The target is acetyl-CoA synthetase from Streptomyces, possibly just one domain of the enzyme.

Target sequence: MTRVTVEPGDPVQRRLCVRPGTVISLVLRPRVDDKRWTDVRSSAPVFVVVTGWRVDADGTGHATLRCAGTRGGSARVTAPAKAPDVAGAARVAFTLDVTVTPYPREG

Starting minibinder, 65 residues: HISDEQFLLMLRHFMEHMAALMEMFLEAMNEDEEERRQYFEAMQEFARQFEEFLEEVMRQRGLIQ

Co-folded model of the target and the binder:
Amino acid sequence: MTRVTVEPGDPVQRRLCVRPGTVISLVLRPRVDDKRWTDVRSSAPVFVVVTGWRVDADGTGHATLRCAGTRGGSARVTAPAKAPDVAGAARVAFTLDVTVTPYPREG
Amino acid sequence: HISDEQFLLMLRHFMEHMAALMEMFLEAMNEDEEERRQYFEAMQEFARQFEEFLEEVMRQRGLIQ
């Protein structure tokens, strides 16, 4: 299992290359502003499936990302955040670009 | 060329990911039509990709043309 922890002040966009079958534990530490993490989504579930989304009482978000691909592929995983008392949709506050590498070849 | 060990690993990963997609599809089934469609289409595409991989492996081993 690979852990990705996002702290306040970290870059809001990160990139990661993984092998097929990799499981990523995504940990979103509580924000220092008035916004709360709301969800985690994948642009391409064929390559990265998001499961187990939850938010702790302290505001920490958790998600499990399951990565797959026979010939490789990529997905953009996004985490929006929103102030609880503000109308409108949550806005993306963190992005993880996941590249799943092809299985190794012999030779 | 893919070893027997690598093939079995890929088969395990395929089954695990397909199971995860199916679980998310079932969770969305009666709640969000667009999300349900997204997971169903991902299942179809992943199965297609794996079928292509199986054909390649079978050709390498002389089991098909």

The site combines strand residues, including Val49 and Arg66, with loops carrying Pro45, Val46, Ala68 to Arg71, and Tyr103 to Glu106. The binder lays two helices across this surface. All structures and binding effects described here are computational predictions, with no experimental measurements behind them.

The first candidate, M10W/H17V, is expected to reduce affinity sharply relative to the start. Both positions lie in helix 1, where Met10 rests against target Thr70 and Tyr103. Binder His17 hydrogen-bonds to the target backbone at Pro45 and Val46 and nestles among Val48, Val49, Arg66 and Ala68. A valine side chain cannot make those bonds, and tryptophan may be too bulky, but the candidate cannot be placed reliably and the two effects cannot be separated.

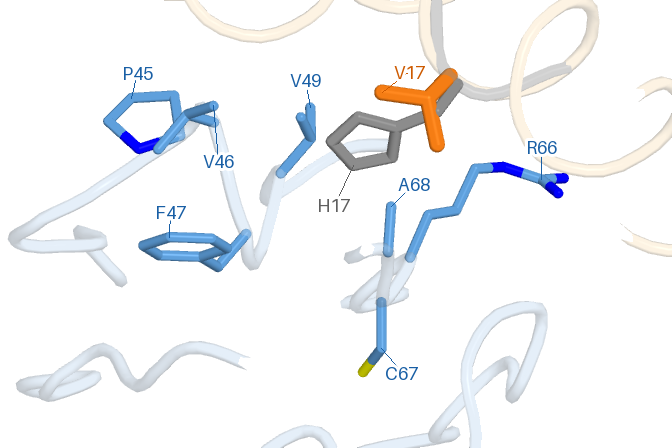
H17V is overlaid on the earlier pose, with the old side chain gray, the new one orange, and target residues including Pro45, Val46 and Arg66 blue. The close-ups each come from a single predicted structure, whose polar contacts are dashed; the text counts only contacts that most of the models share.

Y39L, in helix 2, leaves predicted binding about the same. Leucine meets target Pro45 as tyrosine does, suggesting that this contact needs neither the ring nor its hydroxyl. The start remains the running best.

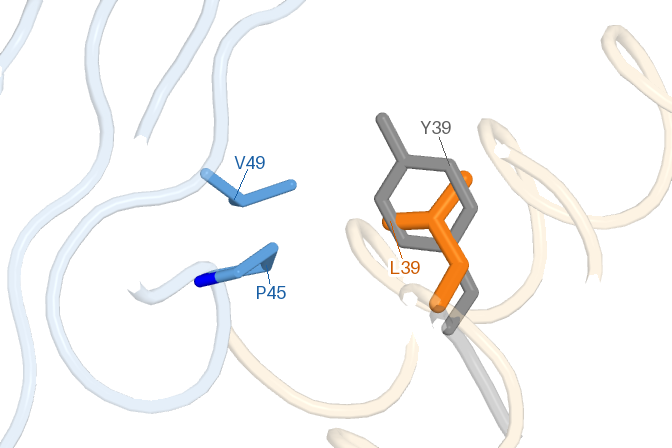
Y39L is shown with target Pro45 and Val49.

M10H/H13D also brings no clear predicted change. His10 retains methionine's contacts with target Thr70 and Tyr103. One helical turn along, Asp13 gives up histidine's contact with target Gly21 but still hydrogen-bonds to Tyr103 and now packs against it. These interactions may explain the tolerance, although binder His1 loses its backbone hydrogen bond to target Glu106. Neither mutation is kept.

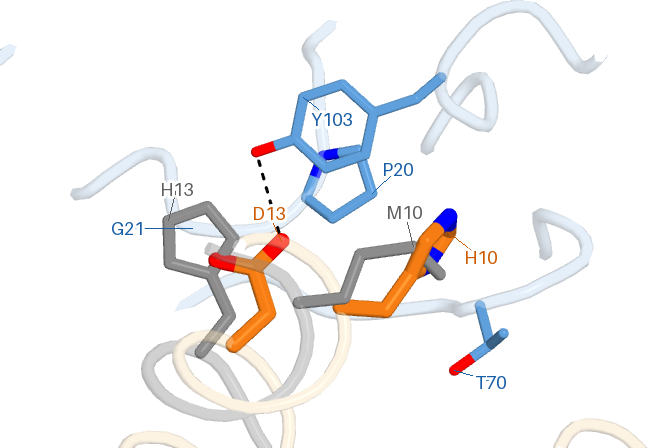
M10H/H13D is shown with target Pro20, Gly21, Thr70 and Tyr103.

H17D gives a large predicted loss. No dependable pose emerges, so the explanation rests on the old contacts. Aspartate probably cannot reproduce histidine's hydrogen bonds to the target backbone at Pro45 and Val46, and it brings a charge among mostly nonpolar neighbors.

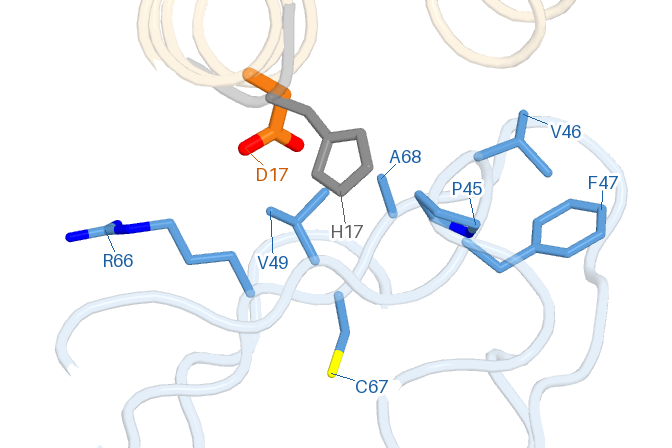
H17D is overlaid on the earlier pose near target Pro45, Val46, Val49, Arg66 and Ala68.

With F50D/E56Q, in helix 2, predicted binding is much weaker. Phe50 only grazes target Thr70, whereas Asp50 hydrogen-bonds to it. However, Gln56 loses glutamate's salt bridge to target Arg71, and the bond between binder His1 and target Glu106 disappears. Losing the charge pair, the hydrophobic ring or both may outweigh the new bond.

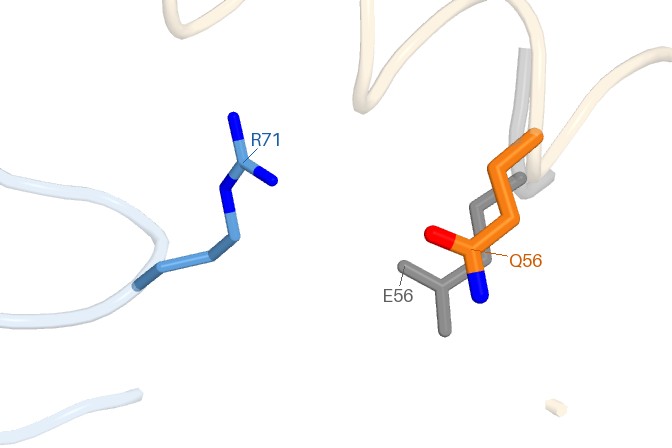
E56Q is shown with target Arg71.

H13R/A42V is expected to reduce affinity. Arg13 lies against target Pro20 and Gly21 without histidine's hydrogen bond to Tyr103, which binder Leu9 now touches. In helix 2, Val42 keeps alanine's contacts with target Pro45 and Val46, but binder Gln38 and Glu45 lose theirs. The branched valine might nudge the helix away, though either mutation could be responsible.

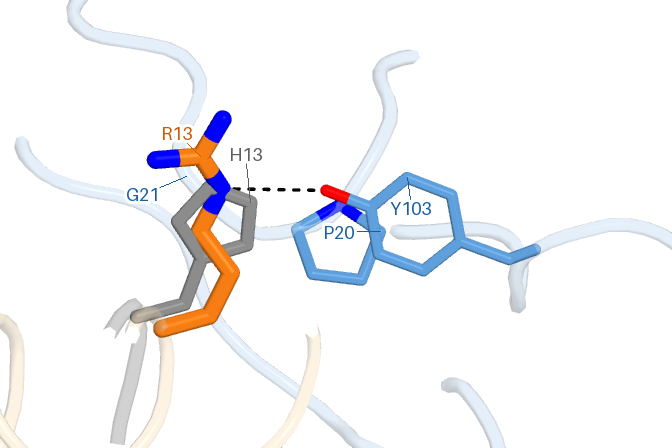
H13R is shown with target Pro20, Gly21 and Tyr103.

E52G produces a predicted loss. Position 52 makes only glancing contact with target Arg71 before and after, and binder Met10 even gains a contact with target Pro20, so the contacts do not explain the result. Glycine's flexibility may destabilize helix 2.

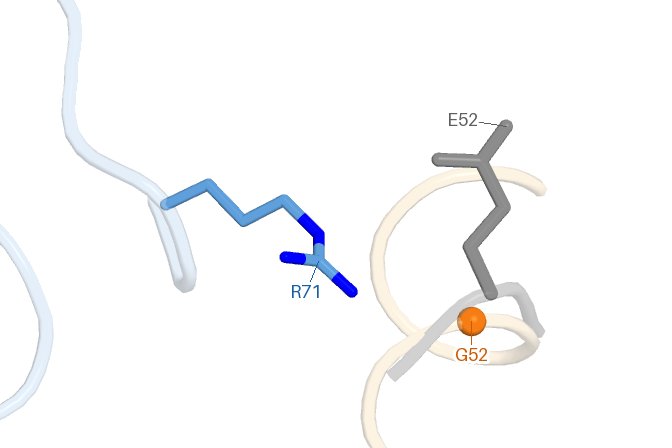
E52G is shown with target Arg71.

Q38F is expected to enhance affinity. Both side chains reach from helix 2 to target Pro45, but phenylalanine offers a flat, nonpolar face that probably suits the proline ring better than an amide does. Binder Ala42 loses its contact with target Val46 along the way. This candidate becomes the running best.

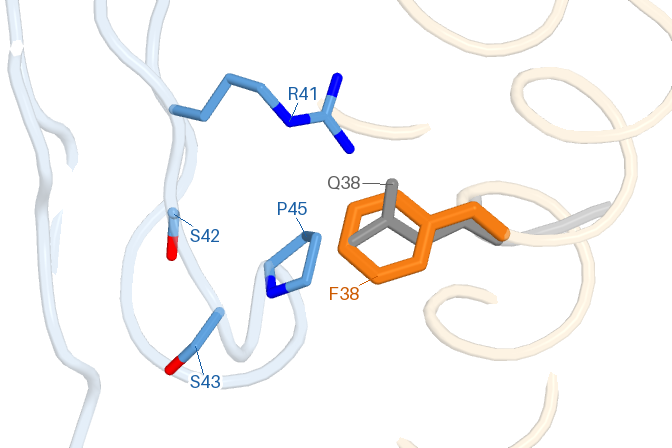
Q38F is shown with target Arg41, Ser42, Ser43 and Pro45.

Adding M24Q/R36A makes predicted binding stronger. In helix 1, Gln24 skims target Val49, Val50 and Thr51 much as methionine does, while position 36 in helix 2 has no lasting target contact as either residue. Binder His17 loses touch with target Val48, and binder Glu35 loses a salt bridge to target Arg41. The contacts do not account for the gain, and neither mutation can be credited alone. Both are carried forward.

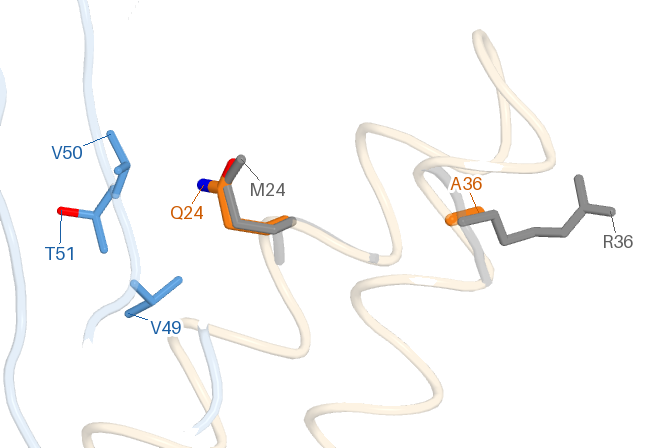
M24Q/R36A is shown with target Val49, Val50 and Thr51.

I2D, in the binder's N-terminal loop, has little effect on predicted affinity. Isoleucine brushes target Pro104 and Arg105, while aspartate finds no steady partner. Elsewhere, binder Phe53 reaches target Tyr103 and binder Arg61 forms a salt bridge with target Glu106, perhaps compensating. The running best keeps Ile2.

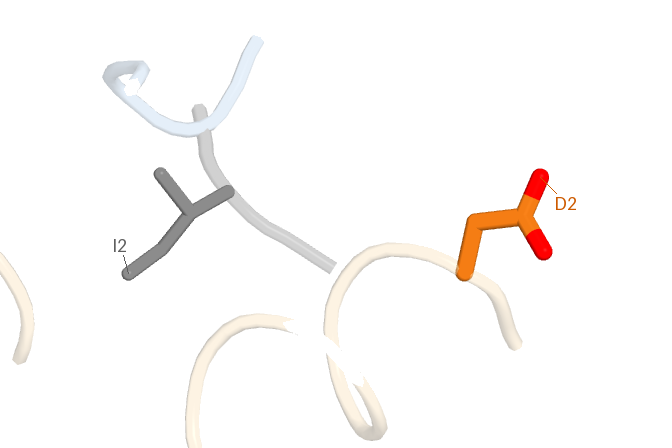
I2D is shown with the old binder overlaid on the new pose and no target residue close enough to draw.

Predicted binding is essentially unchanged by H13F. Histidine touches target Gly21 and Tyr103 and hydrogen-bonds to the latter, whereas phenylalanine settles against Pro20 and Gly21. Binder His17 also regains target Val48. Packing seems able to stand in for the hydrogen bond here, but the mutation is not retained.

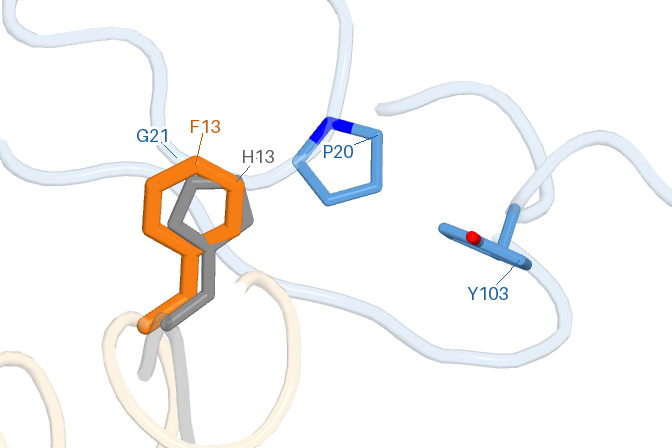
H13F is shown with target Pro20, Gly21 and Tyr103.

Q6L, in helix 1, yields a predicted gain. Glutamine scarcely reaches target Pro104, while leucine rests on Tyr103. Binder Leu9 joins it there, and binder His1 and Met10 add packing against target Glu106 and Pro20, respectively. Nonpolar cover for the tyrosine ring plausibly outweighs the loss of the hydrogen bond between binder His13 and target Tyr103. The mutation joins the running best.

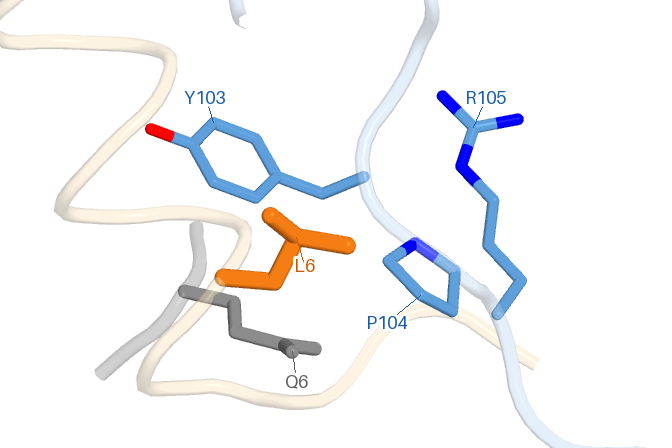
Q6L is shown with target Tyr103, Pro104 and Arg105.

Q49V is expected to reduce affinity greatly. From helix 2, glutamine lightly touches target Val46, Phe47 and Thr70. Valine grazes only Val46, and binder His1 stops packing against target Glu106. These small changes do not fully explain so large a loss, although valine's shorter reach and poorer fit in helices may contribute.

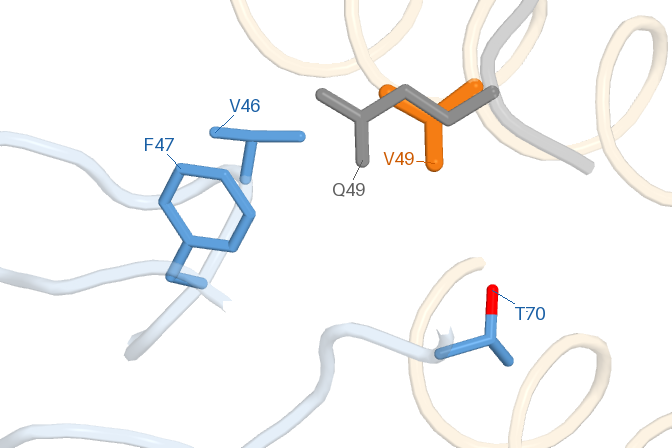
Q49V is shown with target Val46, Phe47 and Thr70.

E27K is predicted to be neutral and is not kept. Neither glutamate nor lysine steadily engages the target from this helix 1 position, which probably explains why reversing the charge matters so little.

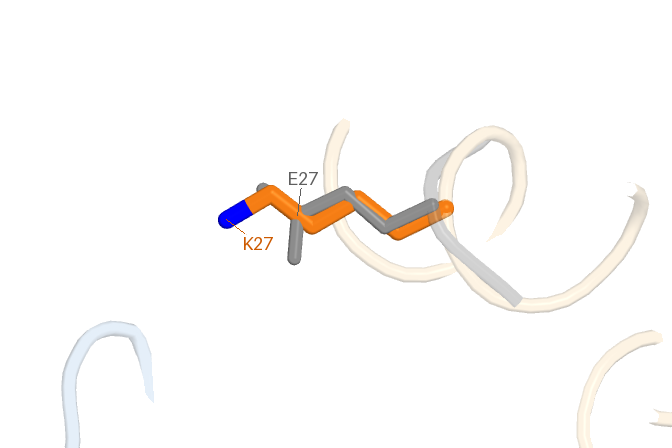
E27K is shown with no target residue near enough to draw.

With F53E, predicted affinity stays roughly level. Glutamate preserves this helix 2 position's contact with target Thr70 and adds a salt bridge to Arg105. Binder His13 switches its hydrogen bond from the backbone of target Pro20 to Tyr103, while binder Met10 loses target Pro20 and Thr70. The new charge pair may simply offset the lost packing, and Phe53 stays.

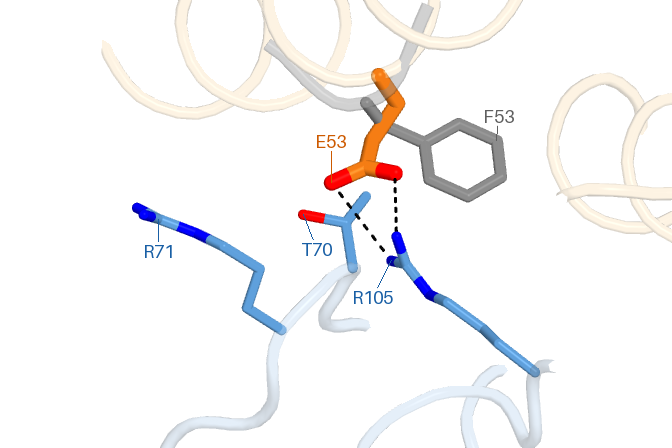
F53E is shown with target Thr70, Arg71 and Arg105.

Predicted binding is weaker for H13Y/F53W. Tyr13 still contacts target Pro20 and Gly21 and adds Tyr103, but lacks histidine's hydrogen bond to the Pro20 backbone. Trp53 meets target Thr70 as phenylalanine does, while binder Leu9 loses target Tyr103. The larger rings may disturb nearby packing, but neither is tested alone.

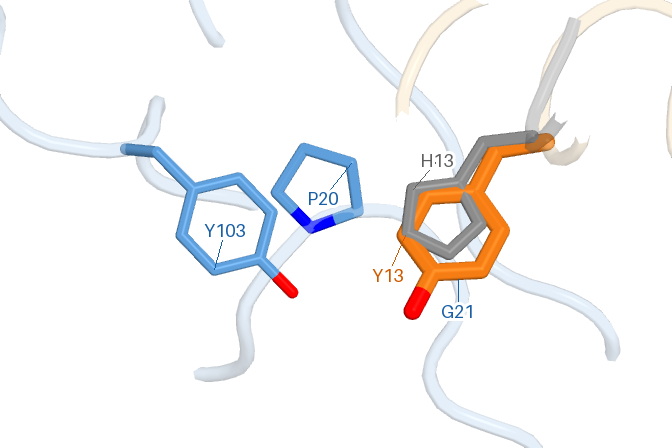
H13Y is shown with target Pro20, Gly21 and Tyr103.

L21F/E56R results in a large predicted loss. In the running best, Leu21 in helix 1 fits against target Pro45 and Val49, and Glu56 lies at the fringe of target Arg71 and Arg105. Phenylalanine could crowd the first patch and arginine could be repelled by the second. With no trustworthy pose for the candidate, both explanations remain tentative.

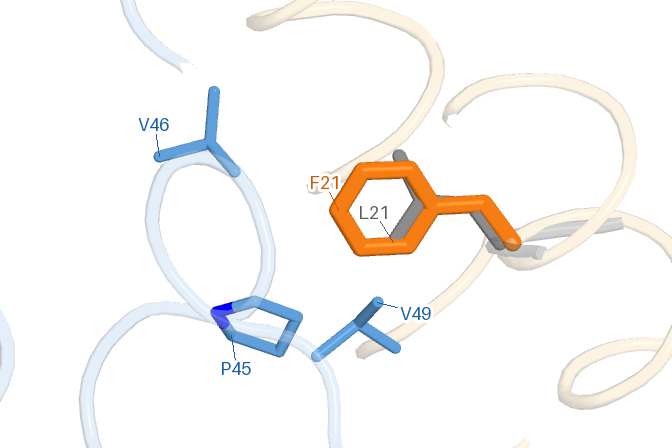
L21F is overlaid on the earlier pose beside target Pro45, Val46 and Val49.

The overall best carries Q6L/M24Q/R36A/Q38F. Its predicted binding is far stronger than that of the start, and its interface is modelled with confidence.

Final sequence: HISDELFLLMLRHFMEHMAALMEQFLEAMNEDEEEARFYFEAMQEFARQFEEFLEEVMRQRGLIQ

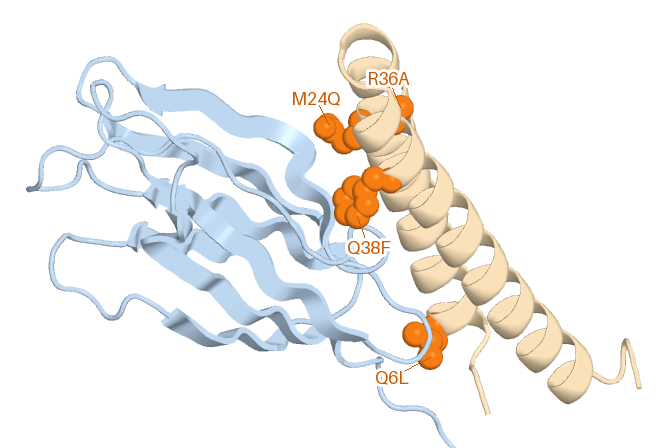
The final complex shows the target in pale blue and the binder in pale orange, with the Q6L/M24Q/R36A/Q38F side chains as orange spheres.

For this target, the predictions favor histidine at binder position 17, hydrogen-bonded to the target backbone at Pro45 and Val46. Around it they favor nonpolar packing: binder Leu21, Phe38, Tyr39 and Ala42 surround target Pro45, and binder Phe46 covers target Val46 and Ala68. Phenylalanine is preferred to glutamine at 38, while leucine serves about as well as tyrosine at 39. A second nonpolar patch sets binder Leu6, Leu9 and Met10 against target Tyr103.

Gln49 and Glu52 are favored over the replacements tried despite their light contacts, and Gln24 and Ala36 are supported as a pair. Binder Glu16 forms a salt bridge with target Arg66, though its contribution is untested. Position 13 accepts histidine or phenylalanine, and position 53 phenylalanine or glutamate. The predictions argue against aspartate at 17, valine at 49 and glycine at 52. They also disfavor M10W/H17V, F50D/E56Q, H13R/A42V, H13Y/F53W and L21F/E56R, without showing which mutation in each pair carries the cost.